# Editing a nanobody against a Herbihabitans rhizosphaerae SH3 domain-containing protein

Target, an SH3 domain-containing protein from Herbihabitans rhizosphaerae: MSAATQTREVPGVHEVAAVPRGATACYKVTTASLRIREAPNNNAKIVGFLKQGQIVRASTTVTVGFRELGPHRWSGSKFLAAVNAHC

Starting nanobody, numbered sequentially along its chain: QVQLVESGGGLVQPGGSLRLSCAASGFTLSDYLMGWFRQDPGKEREFVAALDRGSDLTAYADSVKGRFTISRDNAKNTLYLQMNNPKPEDTAVYYCARDKGNSDSLGAPGFAYWGQGTQVTVSS

This is the structural model for those sequences.
């Protein structure tokens, strides 16, 4: 499955929004705070946190227990529940 | 013989400040993600703040953001929670804990080596 090229219509700002390669869906964070790691493993550097209830776009593919949020941004799939919402 | 010992709790007035300490022994504190939690009687431990290993990356519960600051002193192997502008709702037993390294959640089940806790009481 090839990654879709996403284009943003606002000039000068669209290059910042990176998305995962391949199919994505919207997920709700189901724990108090969820780590964002730079690689899909528990030893990888933490690069941020997601809040409980936050809705994020992430890969539908699970890679060794992680979903990709974007380049170098991964979170554990256990704490991401698929939702029928826009993100 | 990993051990965490909290101290610095007590009675504080609303709008004042209090600093909690968590002295670590048996490990180097900066090698692990560390967290502060709090608990009311009969309730589960609630996430308050976390500080990642080897960096300035922090997370805070929304209820304390902007008022509490987590930090550490590597020379003293001690974690701190600076509590500014405390509210009666902040009354709880405060605990520090070490990340197990096997969970992506900052919820209590992902943490271990809980200290005994230190009571903070914010007068109304």
């Amino acid at each position: 499955m090839s990654a879709a090229t996403q284009t943003r219509e606002v000039p000068g700002v669209h290059e910042v929004a990176a998305v995962p390669r391949g199919a994505t869906a919207c997920y709700k964070v189901t724990t108090a705070s969820l780590r964002i790691r730079e690689a899909p493993n528990n030893n990888a550097k933490i690069v941020g946190f997601l809040k409980q209830g936050q809705i994020v776009r992430a890969s539908t593919t699970v890679t060794v227990g992680f979903r990709e949020l974007g380049p170098h941004r991964w979170s554990g799939s256990k704490f991401l529940a698929a939702v029928n919402a826009h993100c | 013989q990993v051990q965490l010992v909290e101290s610095g709790g007590g009675l504080v007035q609303p709008g004042g400040s209090l600093r909690l300490s968590c002295a670590a022994s048996g490990f180097t504190l900066s090698d692990y993600l560390m967290g502060w939690f709090r608990q009311d009687p009969g309730k589960e431990r609630e996430f308050v703040a976390a500080l990642d290993r080897g960096s300035d990356l922090t997370a805070y519960a929304d209820s304390v953001k902007g008022r509490f600051t987590i930090s550490r002193d590597n020379a003293k192997n001690t974690l701190y929670l600076q509590m500014n502008n405390p509210k009666p709702e902040d009354t709880a037993v405060y605990y520090c804990a070490r990340d197990k390294g096997n969970s992506d959640s900052l919820g209590a089940p992902g943490f271990a080596y809980w200290g005994q806790g230190t009571q903070v009481t914010v007068s109304s």

All structures and binding outcomes here are computed predictions, and none has been tested by experiment.

## 1. Mutant D52E/L57F/D104N

In the binder's CDR2, D52 grazes target I46 and L57 lies along target I46 to F49. In CDR3, D104 forms a salt bridge with target R37 and contacts R35, F66, G76 and F79.

Predicted binding is improved, and this mutant becomes the working design. E52 reaches target K45 and hydrogen-bonds to the I46 backbone, while F57 covers I46 to G48. N104 loses the salt bridge but keeps its backbone pairing with target R35. The longer reach of glutamate may help, although no edit is isolated.

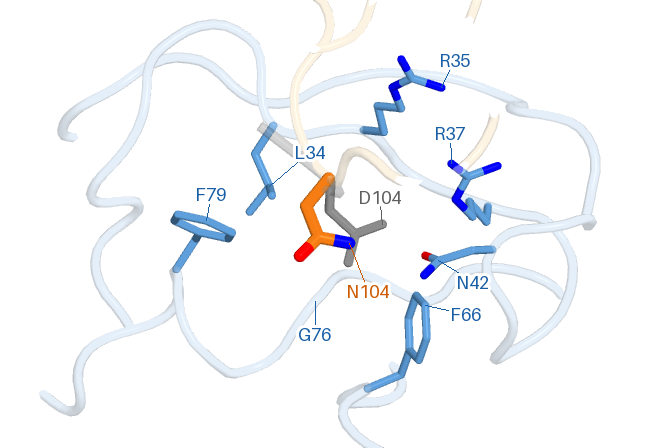
D104N near target R35, R37 and F79, with the old side chain gray, the new one orange and target residues blue. In every panel, a dashed line is a polar contact in that particular model; the text counts only contacts that most of the models share.

## 2. Mutant A59V/D99R/G101S/F111A

Binder A59 in CDR2 rests against target F49. In CDR3, D99 forms a salt bridge with target R35, F111 brushes that arginine, and G101 skims target R37, N42 and N43.

The mutant comes out far behind in the prediction, with no reliable placement. D99R replaces an attractive charge pair with two arginines, a plausible cause.

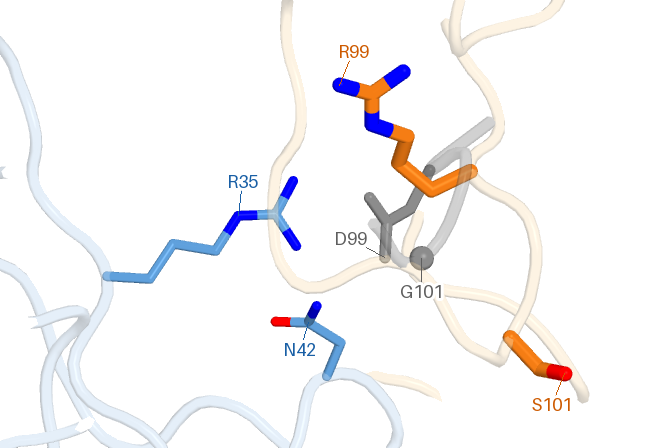
D99R and G101S overlaid on the earlier pose, with target R35 and N42.

## 3. Mutant L29F/D99E/G107D

Binder L29 in CDR1 and G107 in CDR3 have no lasting target contact, while D99 pairs with target R35.

The modelled interaction gets much weaker, and the binding mode is uncertain. Glutamate preserves the charge at 99, so the contacts offer no clear explanation.

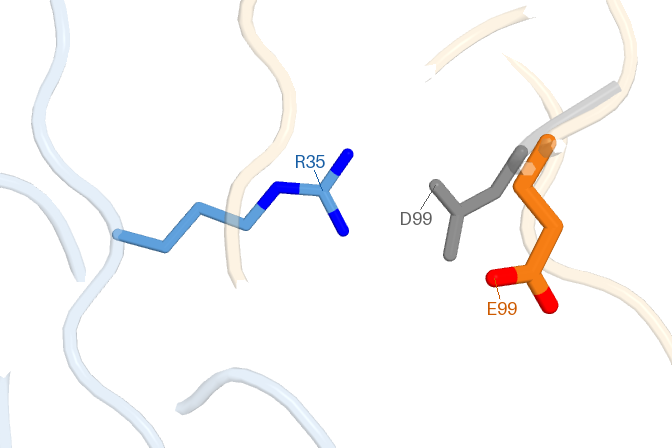
D99E overlaid on the earlier pose, beside target R35.

## 4. Mutant G54D/F57R/D99E

In CDR2, binder G54 makes no persistent contact and F57 covers target I46 to G48. D99 is the partner of target R35.

Predicted binding is sharply reduced, and the nanobody docks differently. E99 keeps the salt bridge and D54 finds no partner. R57 contacts target N43 and K45 but lies near the positive R37. Lost hydrophobic packing and charge repulsion may both contribute.

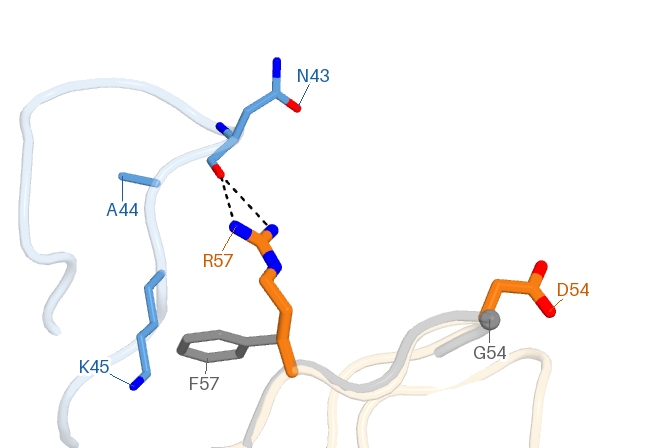
F57R and G54D with target N43, A44 and K45, the old binder overlaid on the new pose.

## 5. Mutant E52G/R53K/S103D/N104S

Binder E52 and R53 lie against target K45 and hydrogen-bond to the backbone of I46 and N43, respectively. In CDR3, the backbone of S103 bonds to target R35 and R37, and that of N104 pairs with R35.

This mutant is far less likely to bind, by the model, and has no dependable pose. Removing the side chain at 52 while altering the segment that holds target R35 may loosen both loops.

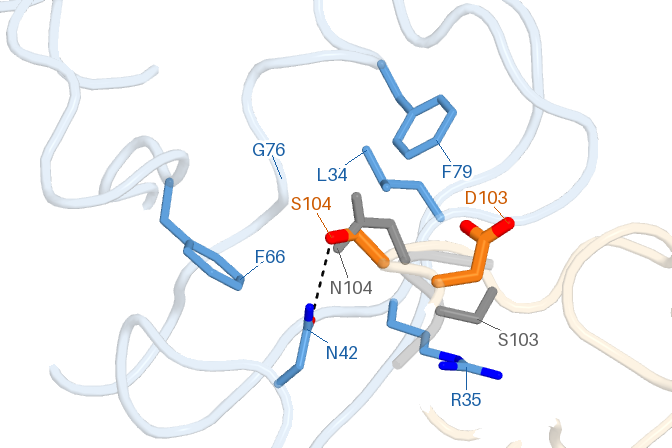
N104S and S103D near target R35, N42 and F79.

## 6. Mutant R53D/G101Y/L106Y

Binder R53 contacts target N43 and K45, and G101 lightly touches target R37, N42 and N43. L106 in CDR3 pairs with the target S33 backbone and nestles against R35 and F49.

The edits are predicted to diminish binding greatly, leaving the complex ill defined. Tyrosine may be too large at 101 or 106, but the charge reversal at 53 could also matter.

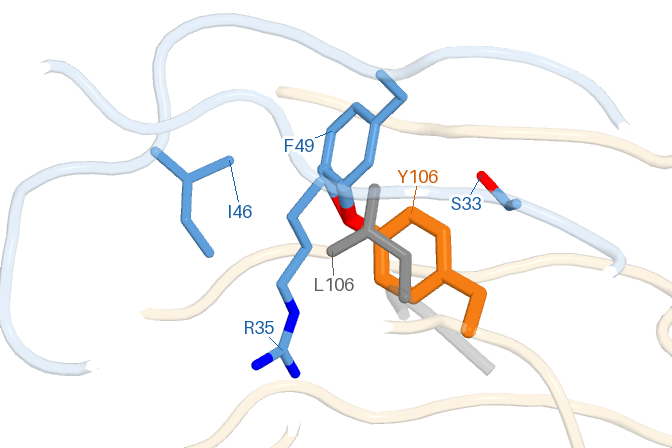
L106Y among target S33, R35, I46 and F49.

## 7. Mutant L33Y/S103H/F111H

Binder L33 in CDR1 touches target I46. The S103 backbone bonds to target R35 and R37, and F111 just reaches R35.

The modelled interaction gets far weaker, with no settled orientation. Rings at 33 and 103 could crowd the area around target R35.

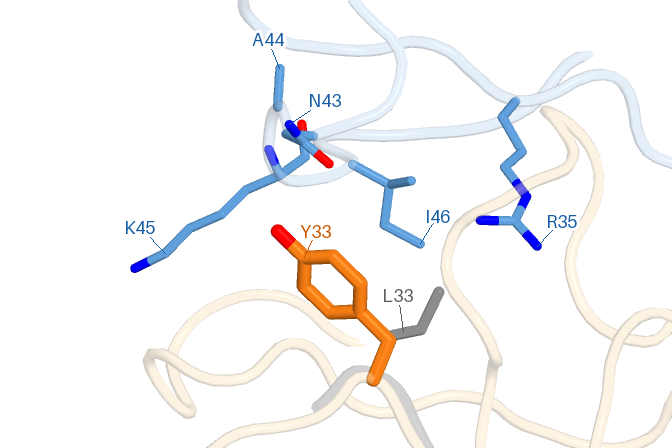
L33Y overlaid on the earlier pose, with target R35, K45 and I46.

## 8. Mutant F57H/G101A/N104R/G110N

Binder F57 covers target I46 to G48, and N104 contacts target R35 and F79. The CDR3 glycines make only glancing contacts, G101 around target R37 and G110 with R35.

Predicted binding is greatly reduced, and no trustworthy pose emerges. N104R brings positive charge toward the target's arginines, and histidine offers a less hydrophobic ring at 57. Either could be costly.

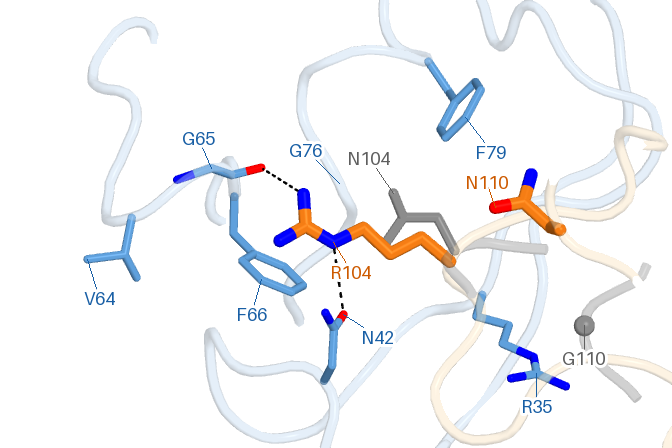
N104R and G110N with target R35, F66 and F79.

## 9. Mutant N102T/S103F/N104Y/F111S

All these edits lie in CDR3. Binder N102 grazes target N42, S103 and N104 hold target R35 through their backbones, and F111 brushes it.

The mutant falls far behind in the prediction and cannot be placed with confidence. Adjacent aromatic rings may keep the loop's backbone from approaching the target strand.

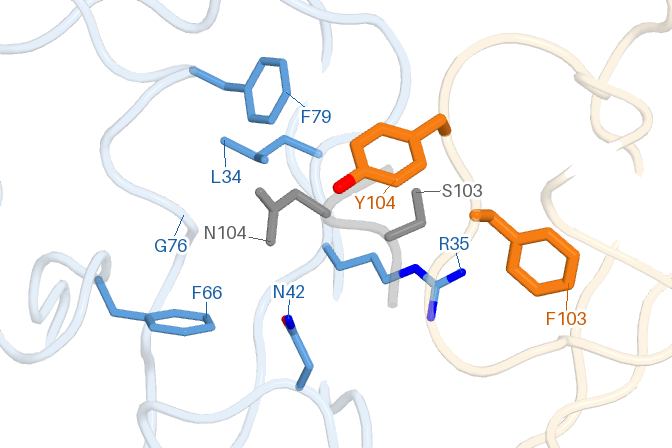
N104Y and S103F overlaid on the earlier pose, with target R35, F66 and F79.

## 10. Mutant G54Y/G101R/S105D

Binder G54 has no regular partner, G101 skims target R37, N42 and N43, and the S105 backbone bonds to target R35.

By the model, binding is much less likely, and the pose is unresolved. Arginine at 101 may repel target R37, while aspartate at 105 could be hard to bury.

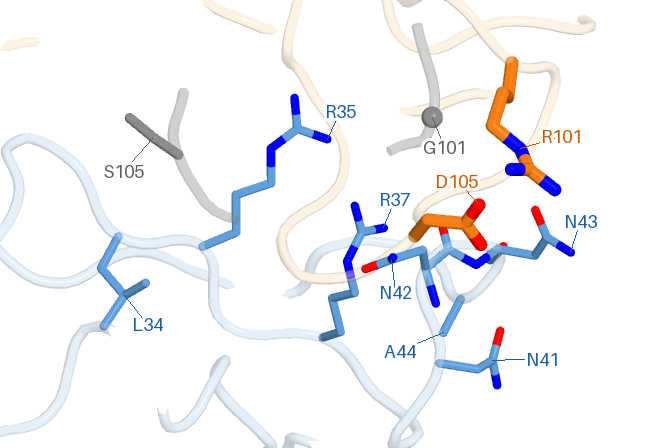
S105D and G101R overlaid on the earlier pose, with target R35, R37 and N42.

## 11. Mutant D99E/G107D/G110N

In CDR3, binder D99 pairs with target R35, G107 has no lasting contact, and G110 lightly touches R35.

The modelled interaction gets stronger, and this mutant becomes the working design. The pose shifts: E99 keeps the salt bridge, D107 hydrogen-bonds to target T31, and N110 makes no stable contact. Binder E52 now also pairs with target R35, and framework F47 meets target A32 and S33. The added polar contacts may explain the gain.

Mutant 3 shares D99E/G107D, so its result probably reflects the presence of L29F or the absence of G110N.

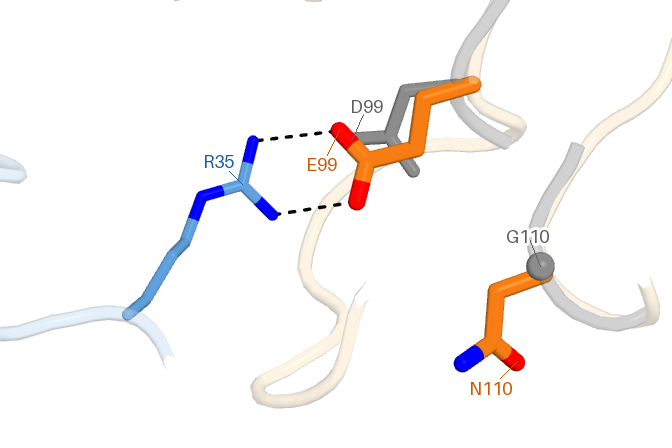
D99E and G110N with target R35, the old binder overlaid on the new pose.

## 12. Mutant K100R/S105A/A112V

Binder S105 now sits against target T31 and F79. K100 and A112, also in CDR3, have no consistent target contact.

Predicted binding is reduced by a wide margin, with no credible pose. The contacts do not explain this, though larger residues at 100 and 112 might reshape the loop.

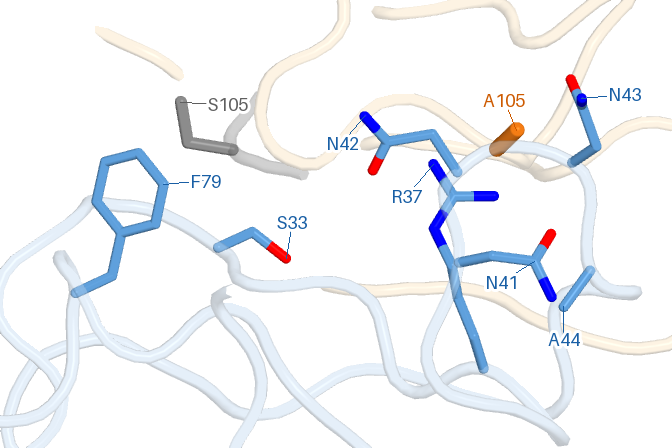
S105A overlaid on the earlier pose, with target S33, R37 and F79.

## 13. Mutant E52L/S103Q/S105T

Binder E52 forms a salt bridge with target R35 and touches I46 and F49. The S103 backbone bonds to target R35 and R37, while S105 meets T31 and F79.

These edits are predicted to diminish binding severely, and the placement is uncertain. Leucine cannot supply the salt bridge, and the larger CDR3 side chains may fit poorly.

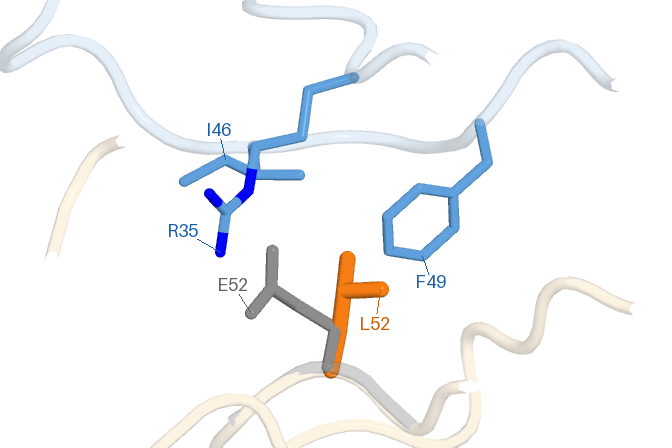
E52L overlaid on the earlier pose, with target R35, I46 and F49.

## 14. Mutant N102Q/S105A/L106Y

The backbone of binder N102 bonds to target R37, and S105 contacts target T31 and F79. L106 pairs with the target S33 backbone and leans on F49.

The mutant ends far behind in the prediction, without a well-defined complex. L106Y also appears in mutant 6, which suggests that tyrosine is too bulky here, although it is never tested alone.

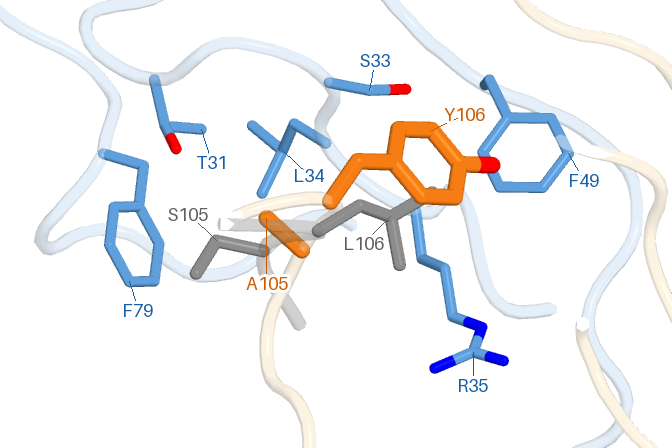
L106Y and S105A overlaid on the earlier pose, with target T31, S33, F49 and F79.

## 15. Mutant F57L/E99D/S103W

Binder F57 lies over target V47 to F49, E99 pairs with target R35, and the S103 backbone bonds to R35 and R37. The first two edits restore starting residues.

The modelled interaction gets much weaker. L57 touches target I46 and V47 but misses F49, and D99 retains the salt bridge. W103 keeps the backbone bond to target R35 and loses that to R37. Reduced packing and a displaced CDR3 may share responsibility.

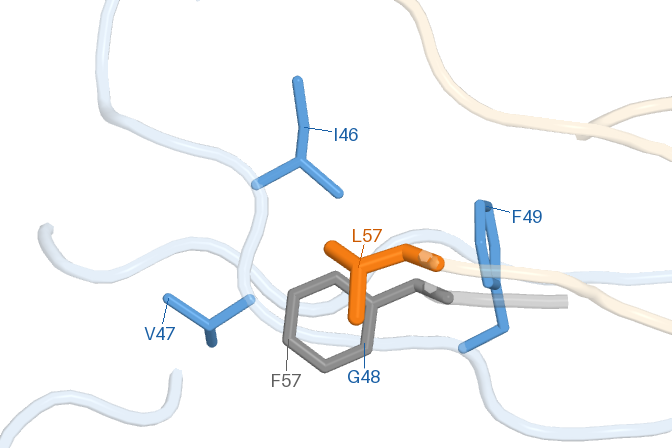
F57L beside target I46, V47, G48 and F49.

## 16. Mutant L33F/E52P/F57W/S105D

Binder L33, E52 and F57 all touch target F49, and E52 also pairs with target R35. S105 rests against target T31 and F79.

Binding is far less likely, by the model, and no reliable pose is found. Proline removes a salt bridge and may distort CDR2, while larger rings could crowd target F49.

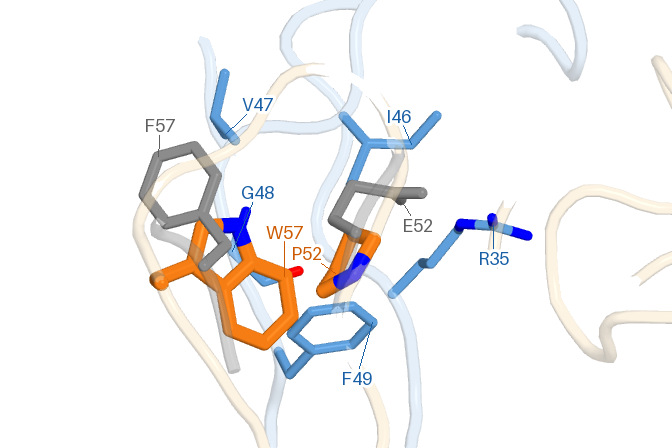
F57W and E52P overlaid on the earlier pose, with target R35, I46 and F49.

## 17. Mutant F57S/A59V/N102S/D107L

Binder F57 and A59 both contact target F49. The N102 backbone bonds to target R37, and D107 hydrogen-bonds to target T31.

Predicted binding is heavily reduced, leaving the orientation in doubt. Serine gives up the aromatic surface at 57, and the leucine side chain cannot hydrogen-bond at 107. Both losses plausibly contribute.

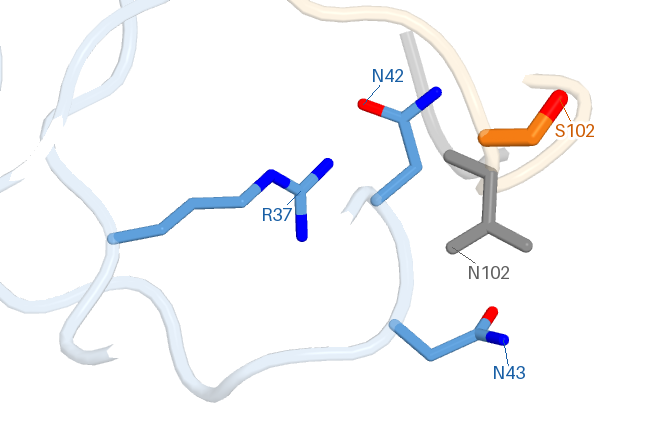
N102S near target R37, N42 and N43.

## 18. Mutant L33M/R53S/S105A/A108P

Binder L33 touches target F49, and S105 meets target T31 and F79. R53 in CDR2 and A108 in CDR3 have no lasting contact in the working design.

The edits are predicted to boost binding greatly, and all are kept. In a shifted pose, M33 lies against target R35, S53 hydrogen-bonds to it, and E52 gains a hydrogen bond to target S33. A105 adds contact with target L34. P108 has no regular partner but may stiffen CDR3.

Closer enclosure of target R35 is a likely reason. S105A also occurs in mutants 12 and 14, so it does not ensure a gain.

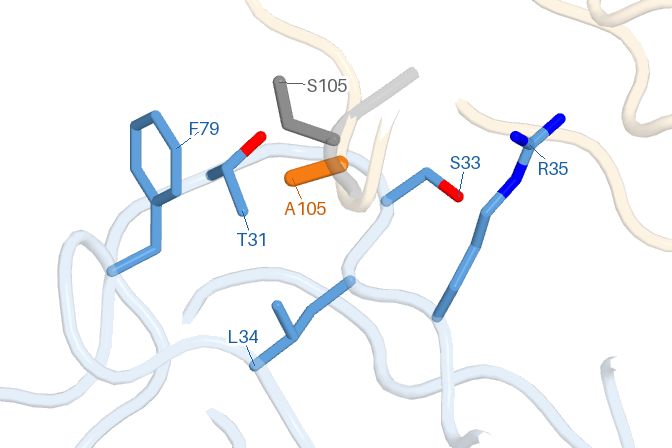
S105A among target T31, S33, L34, R35 and F79.

## What the predictions favor

Mutant 18 is the best design overall. It carries the edits of mutants 1 and 11, has a confidently modelled interface, and comes out far ahead of the start in the prediction.

Final sequence: QVQLVESGGGLVQPGGSLRLSCAASGFTLSDYMMGWFRQDPGKEREFVAALESGSDFTAYADSVKGRFTISRDNAKNTLYLQMNNPKPEDTAVYYCAREKGNSNALDPPNFAYWGQGTQVTVSS

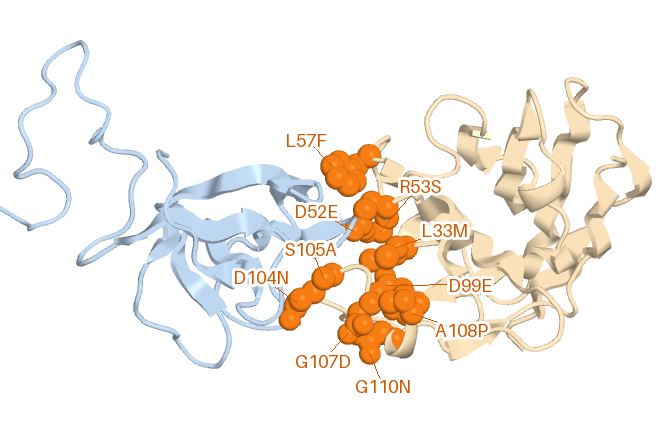
The final complex, with the target pale blue, the binder pale orange and side chains that differ from the start as orange spheres.

The predictions favor a binder organized around target R35, with acidic residues at 52 and 99, a small hydrogen-bonding residue at 53 and methionine at 33. Binder residues 103 to 106 follow the target from T31 to R37, largely through backbone hydrogen bonds. Modest side chains suit this stretch: serine at 103, asparagine at 104 beside target R37 and N42, alanine at 105 against L34 and F79, and leucine at 106.

At the edges, the preferred design places F57 against target F49, L50 and K51, and D107 in a salt bridge with target K78. Binder F47 and A59 cover target A32.

The predictions disfavor added positive charge near target R35 and R37, loss of the acid at 52, and aromatic bulk at 33, 103, 104 or 106. Because every mutant combines several edits, these preferences remain inferences about individual positions.